Target, the archaeal protein ACR: MIRNKTSKKVLARNLKHCHSAWAKGLGCMFTFSMKHALIFHFKKQAYADLHMFFVFHPIDVLWLDGKKRVVDLEKKLLPFTYRSARCKSKFVLEFEPGTIQKTRTKLGDLIYFANNA

Starting antibody Fv: VH: QVQLQESGPGLVKPSETLSLTCTVSGGPVLSFSYYWGWIRQPPGKGLEWIGSIIFFGRTYYNPSLKSRVTISVDTSKNQFSLKMNSMTAADTAVYYCARSDSDDGFGGIVVWHYAFQYWGQGTLVTVSS VL: QSALTQPPSVSGAPGQRVAISCTGSSADIGDNNDFHWYQQLPRTAPKLLIYGDDDRPSGVPDRFSGSQSGTSASLVITGLQPEDEADYFCQSYSPLTHIYVFGTGTKVTVL

Folding the sequences together gives this model.
């Protein structure tokens, strides 16, 4: 479960933790819908760009710092687009489109998710 | 082992267009994991970033040069190119092509440090009559 | 104006420590950006020496280290050796403007 602690809303009930590129597979590539939210973990805070090549549905995206605060967000990132990171992040979270709007998630909000077991 | 090699004219007349090509060997120019950049250095002076391109055509340019610079990719020849219009004597420099790498590649996510790991040897371009 | 500021030169004897400063502005590069360092030997292309805070590419000796805070960074060379005599450039990237900015350069002289 991923929660916005600031707005007190649930962002996703099902999630997949992604820690390394070669162990994580293709992310959303070659998919037509999201079955669960994705959490991408980085070893250090870094500029994490997104490309939507071979992703056949839009997604909502959160970039989080090491304290799990929202430092950047994108509503409805479209297929076959590229989105540059505007600041460093420790985590990138991907959700079905509309999630950010429904939960009223904003910059600076604190996000909770359980650590990878 | 990736290698970058600049090619083009060493002499350009004032007001003419410079056209340089960077040939990439030991790895594809077609990649989601690399930025490709052009940097120049006037003789005895510092480095100046000209611009960068990702394969899928997104480009970024130095604002002081943006009006006269175009960077493009040719995947069939495994090359990327620089065009610079309206050359003047102030544009005399060694021109380098370079590659910026990602640290973590993952389907759809590219983690950048925005540094140039691999450089060509450079080509001197002189703007003179 | 858009370049990062570095001292024009620093010097040291073999075995000594030298430090090179690199300073940008919040307006040009934002706060808490990464700084990168390049070594340029005479008549050669620049070589990446330090990227990010303190990461070294393979083959770069651990006597080279970096640190950074806000809009400033420092390259430190300990155990200075004659082959370290070169020009050194810092570089940053502004995610707000998508601009790469190089420093003015520092000549390191080994006495």
């Amino acid at each position: 479960m991923i929660r916005n602690k600031t707005s007190k809303k649930v962002l996703a009930r099902n999630l997949k933790h992604c820690h390394s590129a070669w162990a994580k597979g293709l992310g959303c590539m070659f998919t037509f819908s999201m079955k669960h939210a994705l959490i991408f973990h980085f070893k250090k805070q870094a500029y994490a760009d997104l490309h939507m090549f071979f992703v056949f549905h839009p997604i909502d995206v959160l970039w989080l710092d090491g304290k799990k605060r929202v430092v950047d967000l994108e509503k409805k990132l479209l297929p076959f687009t590229y989105r540059s990171a505007r600041c460093k992040s420790k985590f990138v979270l991907e959700f079905e489109p509309g999630t950010i709007q429904k939960t009223r998630t904003k910059l600076g909000d604190l996000i909770y998710f359980a650590n990878n077991a | 082992q990736v290698q970058l090699q600049e090619s083009g004219p060493g002499l350009v007349k004032p007001s003419e267009t410079l056209s340089l090509t960077c040939t990439v060997s030991g790895g594809p120019v077609l990649s989601f994991s690399y930025y490709w950049g052009w940097i120049r250095q006037p003789p005895g002076k510092g480095l100046e970033w000209i611009g960068s391109i990702i394969f899928f055509g997104r480009t970024y340019y130095n604002p002081s040069l943006k009006s006269r610079v175009t960077i493009s990719v040719d995947t069939s020849k495994n090359q990327f190119s620089l065009k610079m219009n309206s050359m003047t004597a102030a544009d005399t420099a060694v021109y380098y092509c370079a590659r910026s790498d990602s640290d973590d590649g993952f389907g759809g996510i590219v983690v950048w440090h925005y540094a140039f790991q691999y450089w060509g040897q450079g080509t001197l371009v002189t703007v003179s009559s | 104006q858009s370049a990062l500021t570095q001292p024009p030169s620093v010097s040291g004897a073999p075995g000594q420590r030298v430090a090179i400063s690199c300073t940008g502005s919040s307006a040009d590069i934002g706060d808490n950006n990464d700084f990168h360092w390049y070594q340029q030997l005479p008549r050669t292309a620049p070589k990446l020496l330090i990227y990010g805070d303190d990461d070294r590419p393979s083959g770069v000796p651990d006597r080279f280290s970096g640190s950074q805070s806000g809009t400033s960074a420092s390259l430190v060379i300990t155990g200075l050796q004659p082959e370290d005599e070169a020009d050194y450039f810092c570089q940053s990237y502004s995610p707000l403007t998508h601009i790469y900015v190089f420093g003015t350069g520092t000549k390191v002289t080994v006495l």

Heavy- and light-chain residues are prefixed H: and L:, target residues have no prefix, and numbering is sequential along each chain. The binding effects described, however plausible, are only predictions, as are the structures.

At the starting site, CDR-H3 paired its backbone with Y47, D49 and H51 and reached a hydrophobic patch formed by F40, F42, L50 and V92. CDR-H1 and CDR-H2 covered H51, F53 and Y82, while light-chain aspartates met K44 and K88.

The first mutant combined H:R58W and L:P95W. The arginine had rested on Y82 and hydrogen-bonded to its backbone; the proline had touched Y47. Introduced into the starting design, the pair produced a predicted loss in binding. H:W58 spread over F80, T81 and Y82 without the hydrogen bond, and L:W95 lay on R86 instead of Y47. Added bulk apparently did not repay what was displaced.

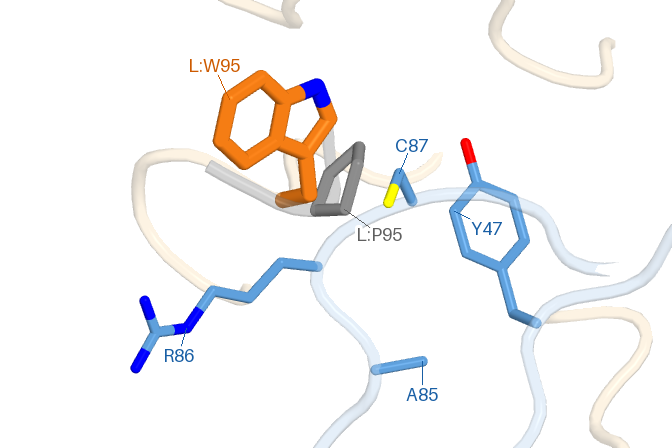
L:P95W near Y47 and R86, with the old side chain gray, the new one orange and target residues blue. Dashes in these pictures mark polar contacts in a single prediction; the text follows the consensus of the predictions, so the two can differ.

Next came H:G108E, H:V111S, H:Y114L and L:N32V. The glycine had paired with the H51 backbone, the valine had touched F42 and A48, the tyrosine Y47, and the asparagine had grazed K88. Predicted binding deteriorated. H:E108 reached G27, C28 and M29 but brought its charge close to E94, and H:S111 lost A48. Repulsion and thinner packing may both have contributed.

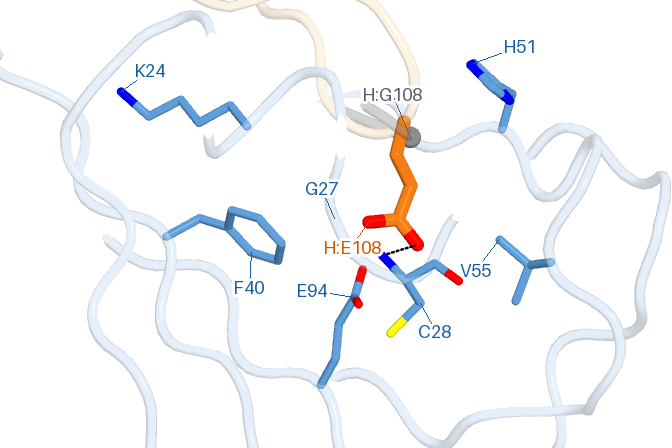
H:G108E with G27, C28, H51 and E94.

H:V110N altered a residue whose backbone paired with D49. Its computed effect on binding was a reduction. The pairing survived, although H:F106 left A21 and H:V111 left A48. A nonpolar side chain may seat this loop better.

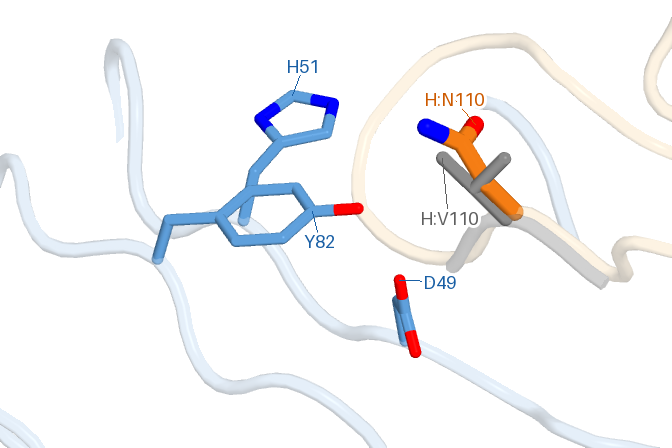
H:V110N with D49, H51 and Y82.

H:F32P, H:I54Y, H:F56S and H:Y114P replaced residues lying against H51, F53, Y82 and Y47. Together they produced a predicted loss in binding. The pose shifted, H:S56 scarcely reached F53, H:P114 left the target, and L:D34 and L:D55 lost their salt bridges. Although L:D53 picked up K44, the rearrangement was probably costly.

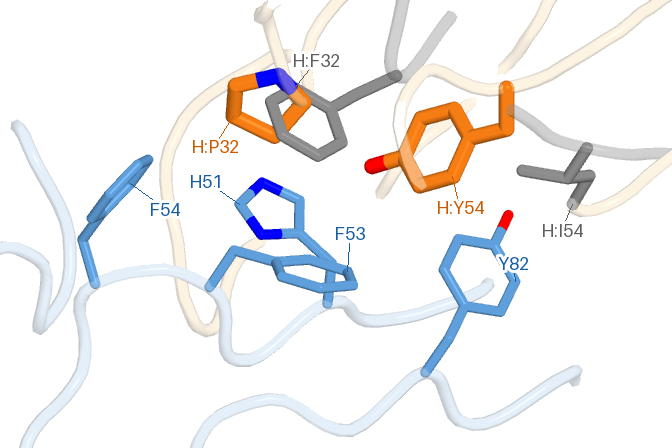
H:F32P and H:I54Y with H51, F53 and Y82.

Another mutant carried H:F32W, H:F106I, H:I109Y and H:Y114H, whose predecessors had touched, respectively, H51 and F53, A21, the hydrophobic patch, and Y47. Modelled binding deteriorated. Yet H:W32 added Y82, H:I106 reached F40 and F42, and H:Y109 hydrogen-bonded to E94. These richer contacts did not explain the result, though tyrosine may have crowded the patch.

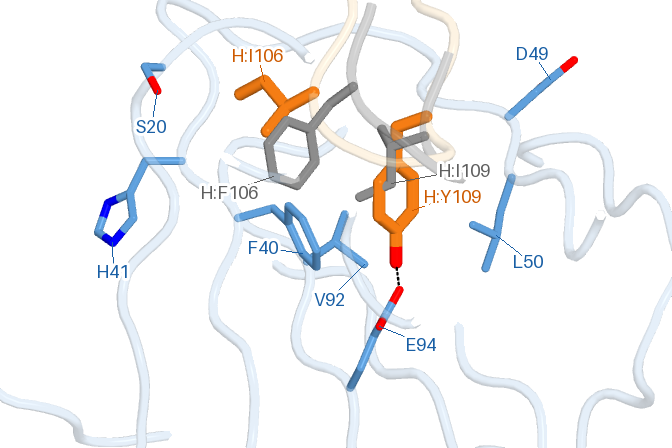
H:I109Y and H:F106I with F40, L50, V92 and E94.

H:Y60V and H:Y114I, at residues grazing S84 and resting on Y47, accompanied L:D34Y and L:D55V, at the partners of K88 and K44. The predicted effect was a large reduction in binding. No reliable pose emerged. Removing both carboxylates from opposite the lysines was a plausible cause, though not an isolated one.

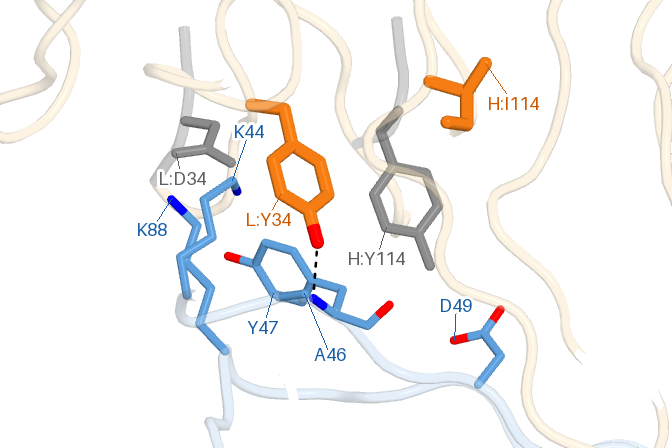
L:D34Y and H:Y114I with Y47, D49 and K88.

H:F32G, H:F106N, L:N33D and L:P95V were then combined. The phenylalanines had covered H51, F53 and A21, and both light-chain residues had contacted Y47. The set produced essentially no net change in predicted binding and was not kept. L:V95 still touched Y47, but the other new residues made little or no contact, suggesting that neither phenylalanine was indispensable here.

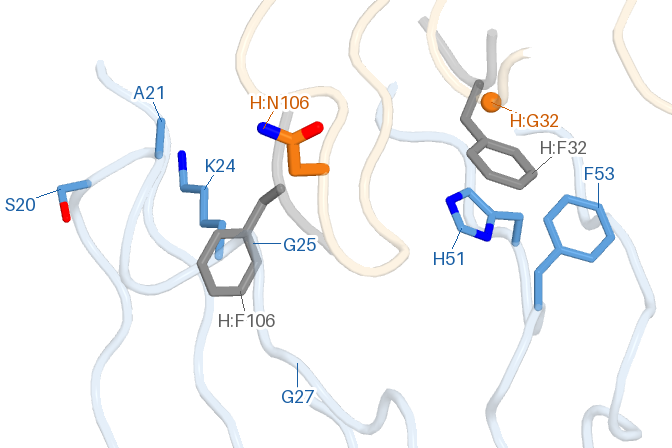
H:F106N and H:F32G with K24, G25, H51 and F53.

H:Y35N replaced a tyrosine that brushed D49 and Y82, and H:G108N the glycine paired with H51. Predicted binding improved, and this became the best design so far. H:N35 made no lasting contact. H:N108 kept the pairing and added hydrogen bonds to the H51 backbone and E94. A neutral amide can donate to a carboxylate that would repel glutamate, making this the likelier contributor, although the mutations were not separated.

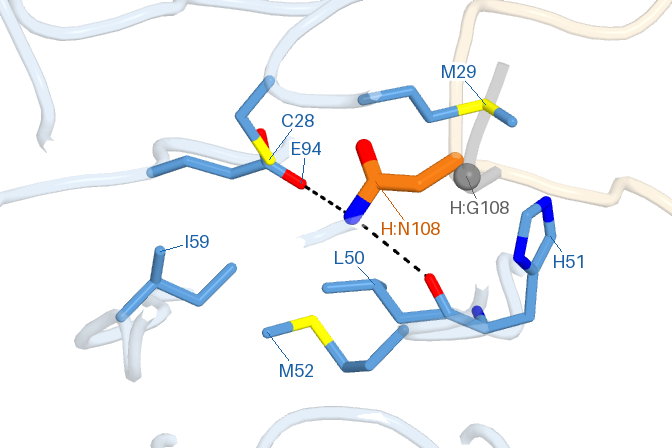
H:G108N with M29, H51 and E94.

H:I109V removed a methyl group from the residue touching F40, F42, L50 and V92. Judged against the best design so far, its predicted effect was an improvement, and it was carried forward. Valine gave up only V92, while a hydrogen bond to H51 was gained at H:G107 and lost at H:N108. The smaller side chain perhaps let the loop settle more comfortably.

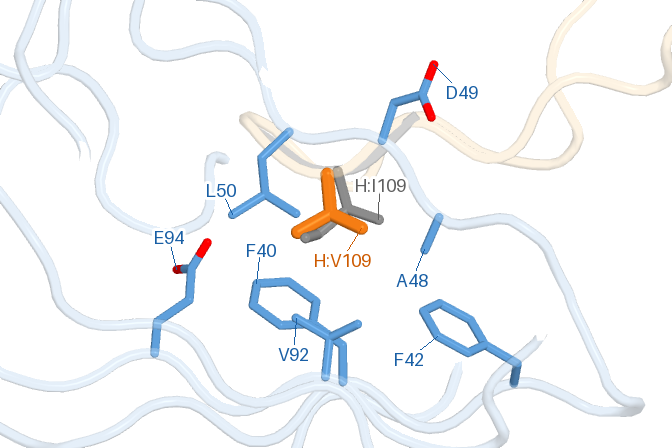
H:I109V with F40, F42, L50 and V92.

H:F32V and H:F56V were joined by L:N32R and L:G52D. H:F32 by now covered M29, H51, F53 and F54, H:F56 touched F53 and Y82, and the light-chain residues bonded through their backbones to K88 and K44. The mutations produced no appreciable change in modelled binding and were dropped. The valines retained only H51 and Y82, while the backbone bonds persisted. H:W112 regained its pairing with Y47, possibly offsetting the lost packing.

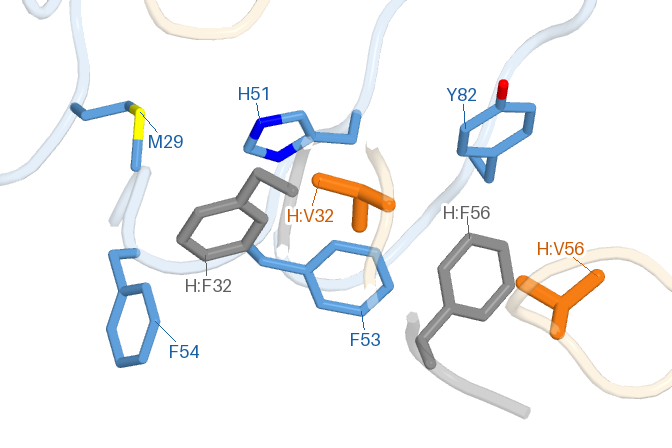
H:F32V and H:F56V with H51, F53 and Y82.

H:F32P and H:Y114R changed that same broadly engaged H:F32 and the tyrosine on Y47. Predicted binding deteriorated versus the best design so far. Proline hardly reached H51; arginine kept Y47 and formed a salt bridge with D49. Since glycine and valine had been tolerated at H:32, proline's backbone constraint or the missing tyrosine was a likelier cause than lost bulk.

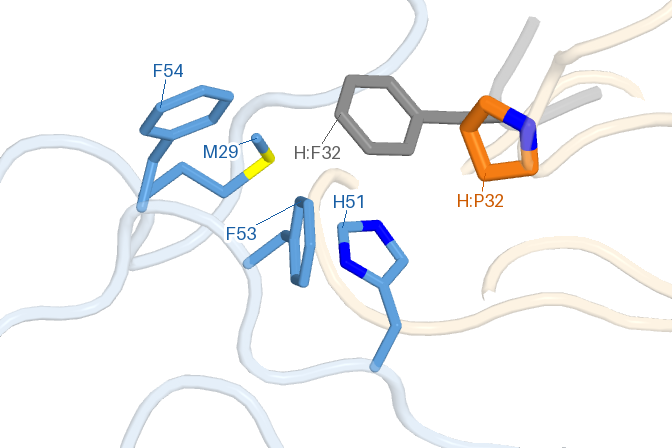
H:F32P with M29, H51, F53 and F54.

H:F106I, H:N108G, H:V110T and H:W112F all fell in CDR-H3. The old residues had, in order, covered F40 and F42, bonded to H51 and E94, paired with D49, and hydrogen-bonded to D49 and Y82. The computed effect was a large reduction in binding. Backbone pairing persisted, but H:I106 left the patch, glycine lost E94, and phenylalanine, lacking the indole NH, merely leaned on D49. These losses probably compounded.

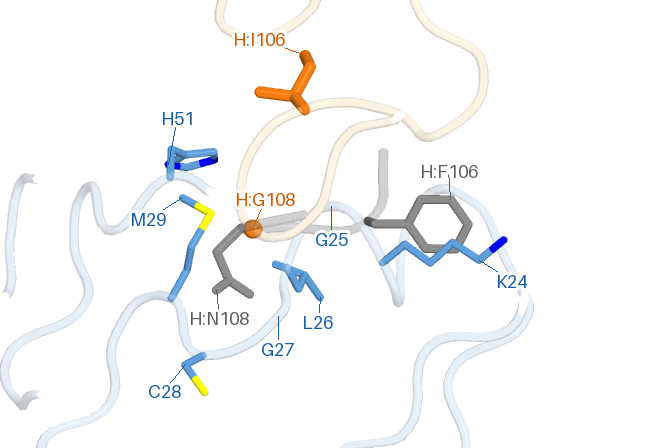
H:N108G and H:F106I with G25, L26 and H51.

H:I54L, H:D104E, H:V111L and L:N32D replaced residues that had touched Y82, grazed A21, lain on F42, A46 and A48, and bonded through the backbone to K88. Introduced into the best design so far, they produced a predicted gain in binding and were retained. The leucines kept Y82, F42 and A48, and H:E104 only brushed S20. L:D32 formed a salt bridge with K88 and a backbone hydrogen bond to Y47. Charge complementarity was the most evident explanation, though it was not tested alone.

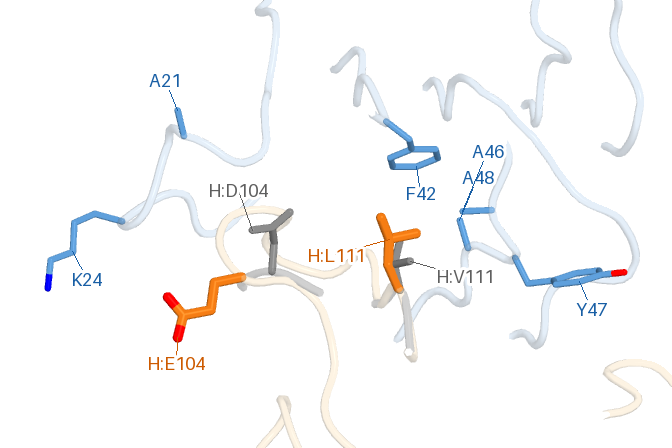
H:V111L and H:D104E with A21, F42 and A48.

H:S33G altered a serine with no persistent target contact. Modelled binding deteriorated. Glycine made no contact either, but neighboring H:F32 lost M29 and F54, and H:F55 moved from H51 to Y82. Glycine may have loosened CDR-H1, an indirect cost, since smaller residues at H:32 had been tolerated.

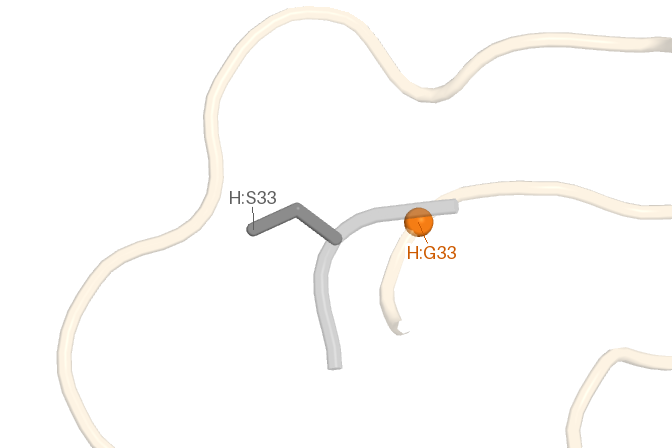
H:S33G, with no target residue near enough to show.

H:F32Y, H:F106R, H:L111S and L:L96M followed. H:F32 had spanned M29, H51, F53 and F54; H:F106, H19, S20, F40 and F42; H:L111, F42 and A48; and L:L96 had touched R86. The predicted effect was a large reduction in binding. Tyrosine kept only H51, arginine lay on C18 and F40, serine again lost A48, and methionine stayed on R86. Placing charged and polar groups together against the hydrophobic patch was probably expensive.

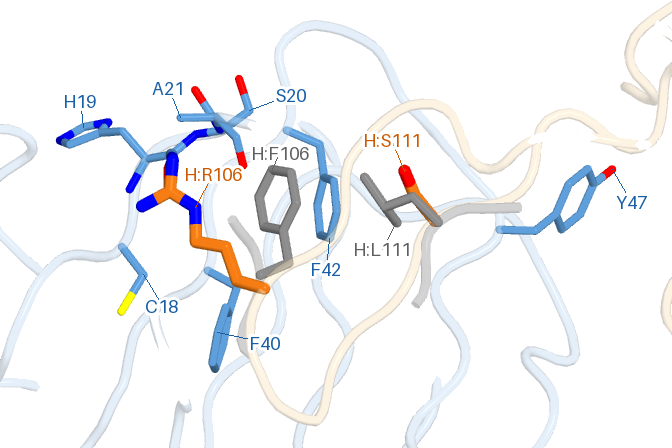
H:F106R and H:L111S with C18, F40 and F42.

L:G30D and L:Y93F changed residues that made no stable contact with ACR. They produced a predicted loss in binding. Neither replacement engaged the target, but L:D32 lost its salt bridge with K88, hinting at an indirect disturbance of CDR-L1.

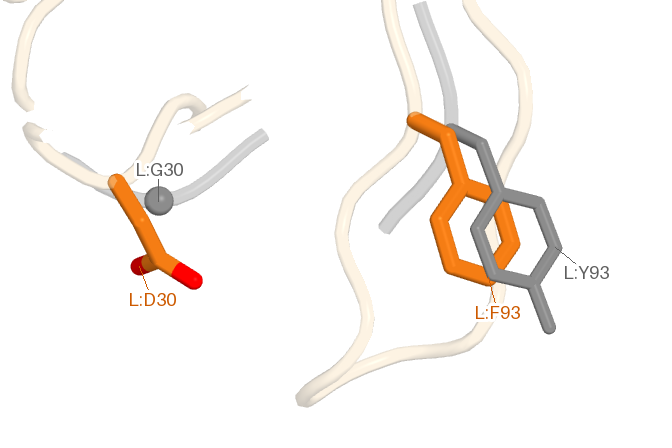
L:G30D and L:Y93F, with no target residue near enough to show.

H:R58I, H:F106I, H:N108H and L:D34S replaced the arginine on Y82, the phenylalanine beside F40 and F42, the asparagine bonded to H51 and E94, and an aspartate bridging to K88. Predicted binding deteriorated. Histidine kept both polar partners and H:I58 kept Y82, but H:I106 moved to W22 and L:S34 offered K88 only a hydrogen bond. Weaker charge pairing and lost packing may have outweighed the histidine's added contacts.

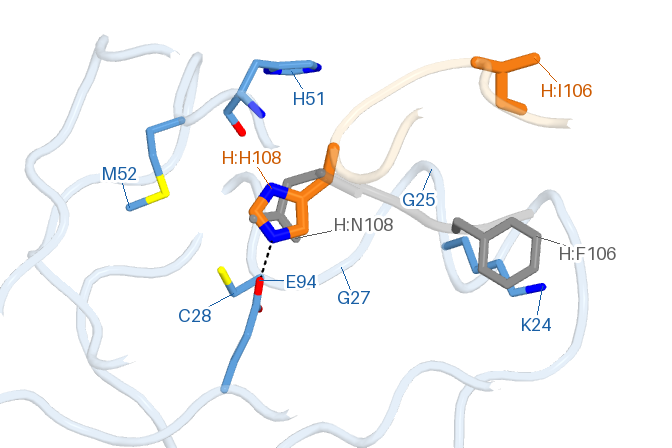
H:N108H and H:F106I with G25, H51 and E94.

The best design overall carried H:Y35N, H:I54L, H:D104E, H:G108N, H:I109V, H:V111L and L:N32D, and was predicted, in a confidently modelled pose, to bind far better than the start: VH: QVQLQESGPGLVKPSETLSLTCTVSGGPVLSFSYNWGWIRQPPGKGLEWIGSILFFGRTYYNPSLKSRVTISVDTSKNQFSLKMNSMTAADTAVYYCARSDSDEGFGNVVLWHYAFQYWGQGTLVTVSS VL: QSALTQPPSVSGAPGQRVAISCTGSSADIGDDNDFHWYQQLPRTAPKLLIYGDDDRPSGVPDRFSGSQSGTSASLVITGLQPEDEADYFCQSYSPLTHIYVFGTGTKVTVL

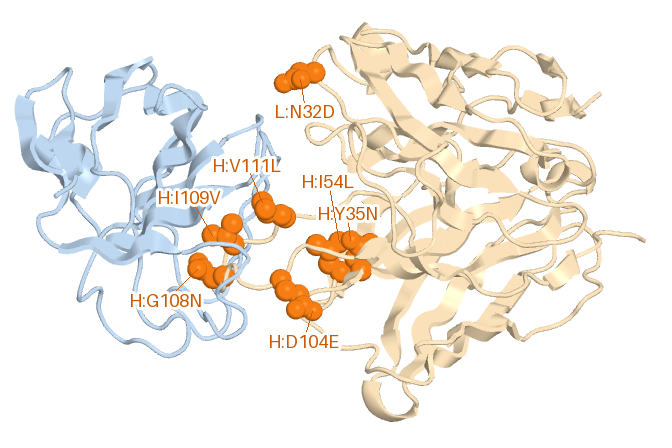
The final complex, with the target pale blue, the binder pale orange and the mutated side chains as orange spheres.

For ACR, the predictions favored a CDR-H3 backbone paired with D49 and H51, carrying a neutral amide at H:108 for E94, compact valines at H:109 and H:110, an aliphatic residue at H:111 over F42 and A48, and tryptophan at H:112 for D49 and Y82. They also favored carboxylates at L:32, L:34 and L:55 opposite K88 and K44. Every mutant lacking H:Y114, the partner of Y47, fared worse, although each had other changes. The phenylalanines at H:32, H:56 and H:106 were replaceable in some combinations.

The changes to avoid, on these predictions, were asparagine at H:110 and glycine at H:33. Less certainly, because they came in groups, so were an acid beside E94, tyrosine at H:109, serine at H:111, proline at H:32, and removal of the acids facing the lysines.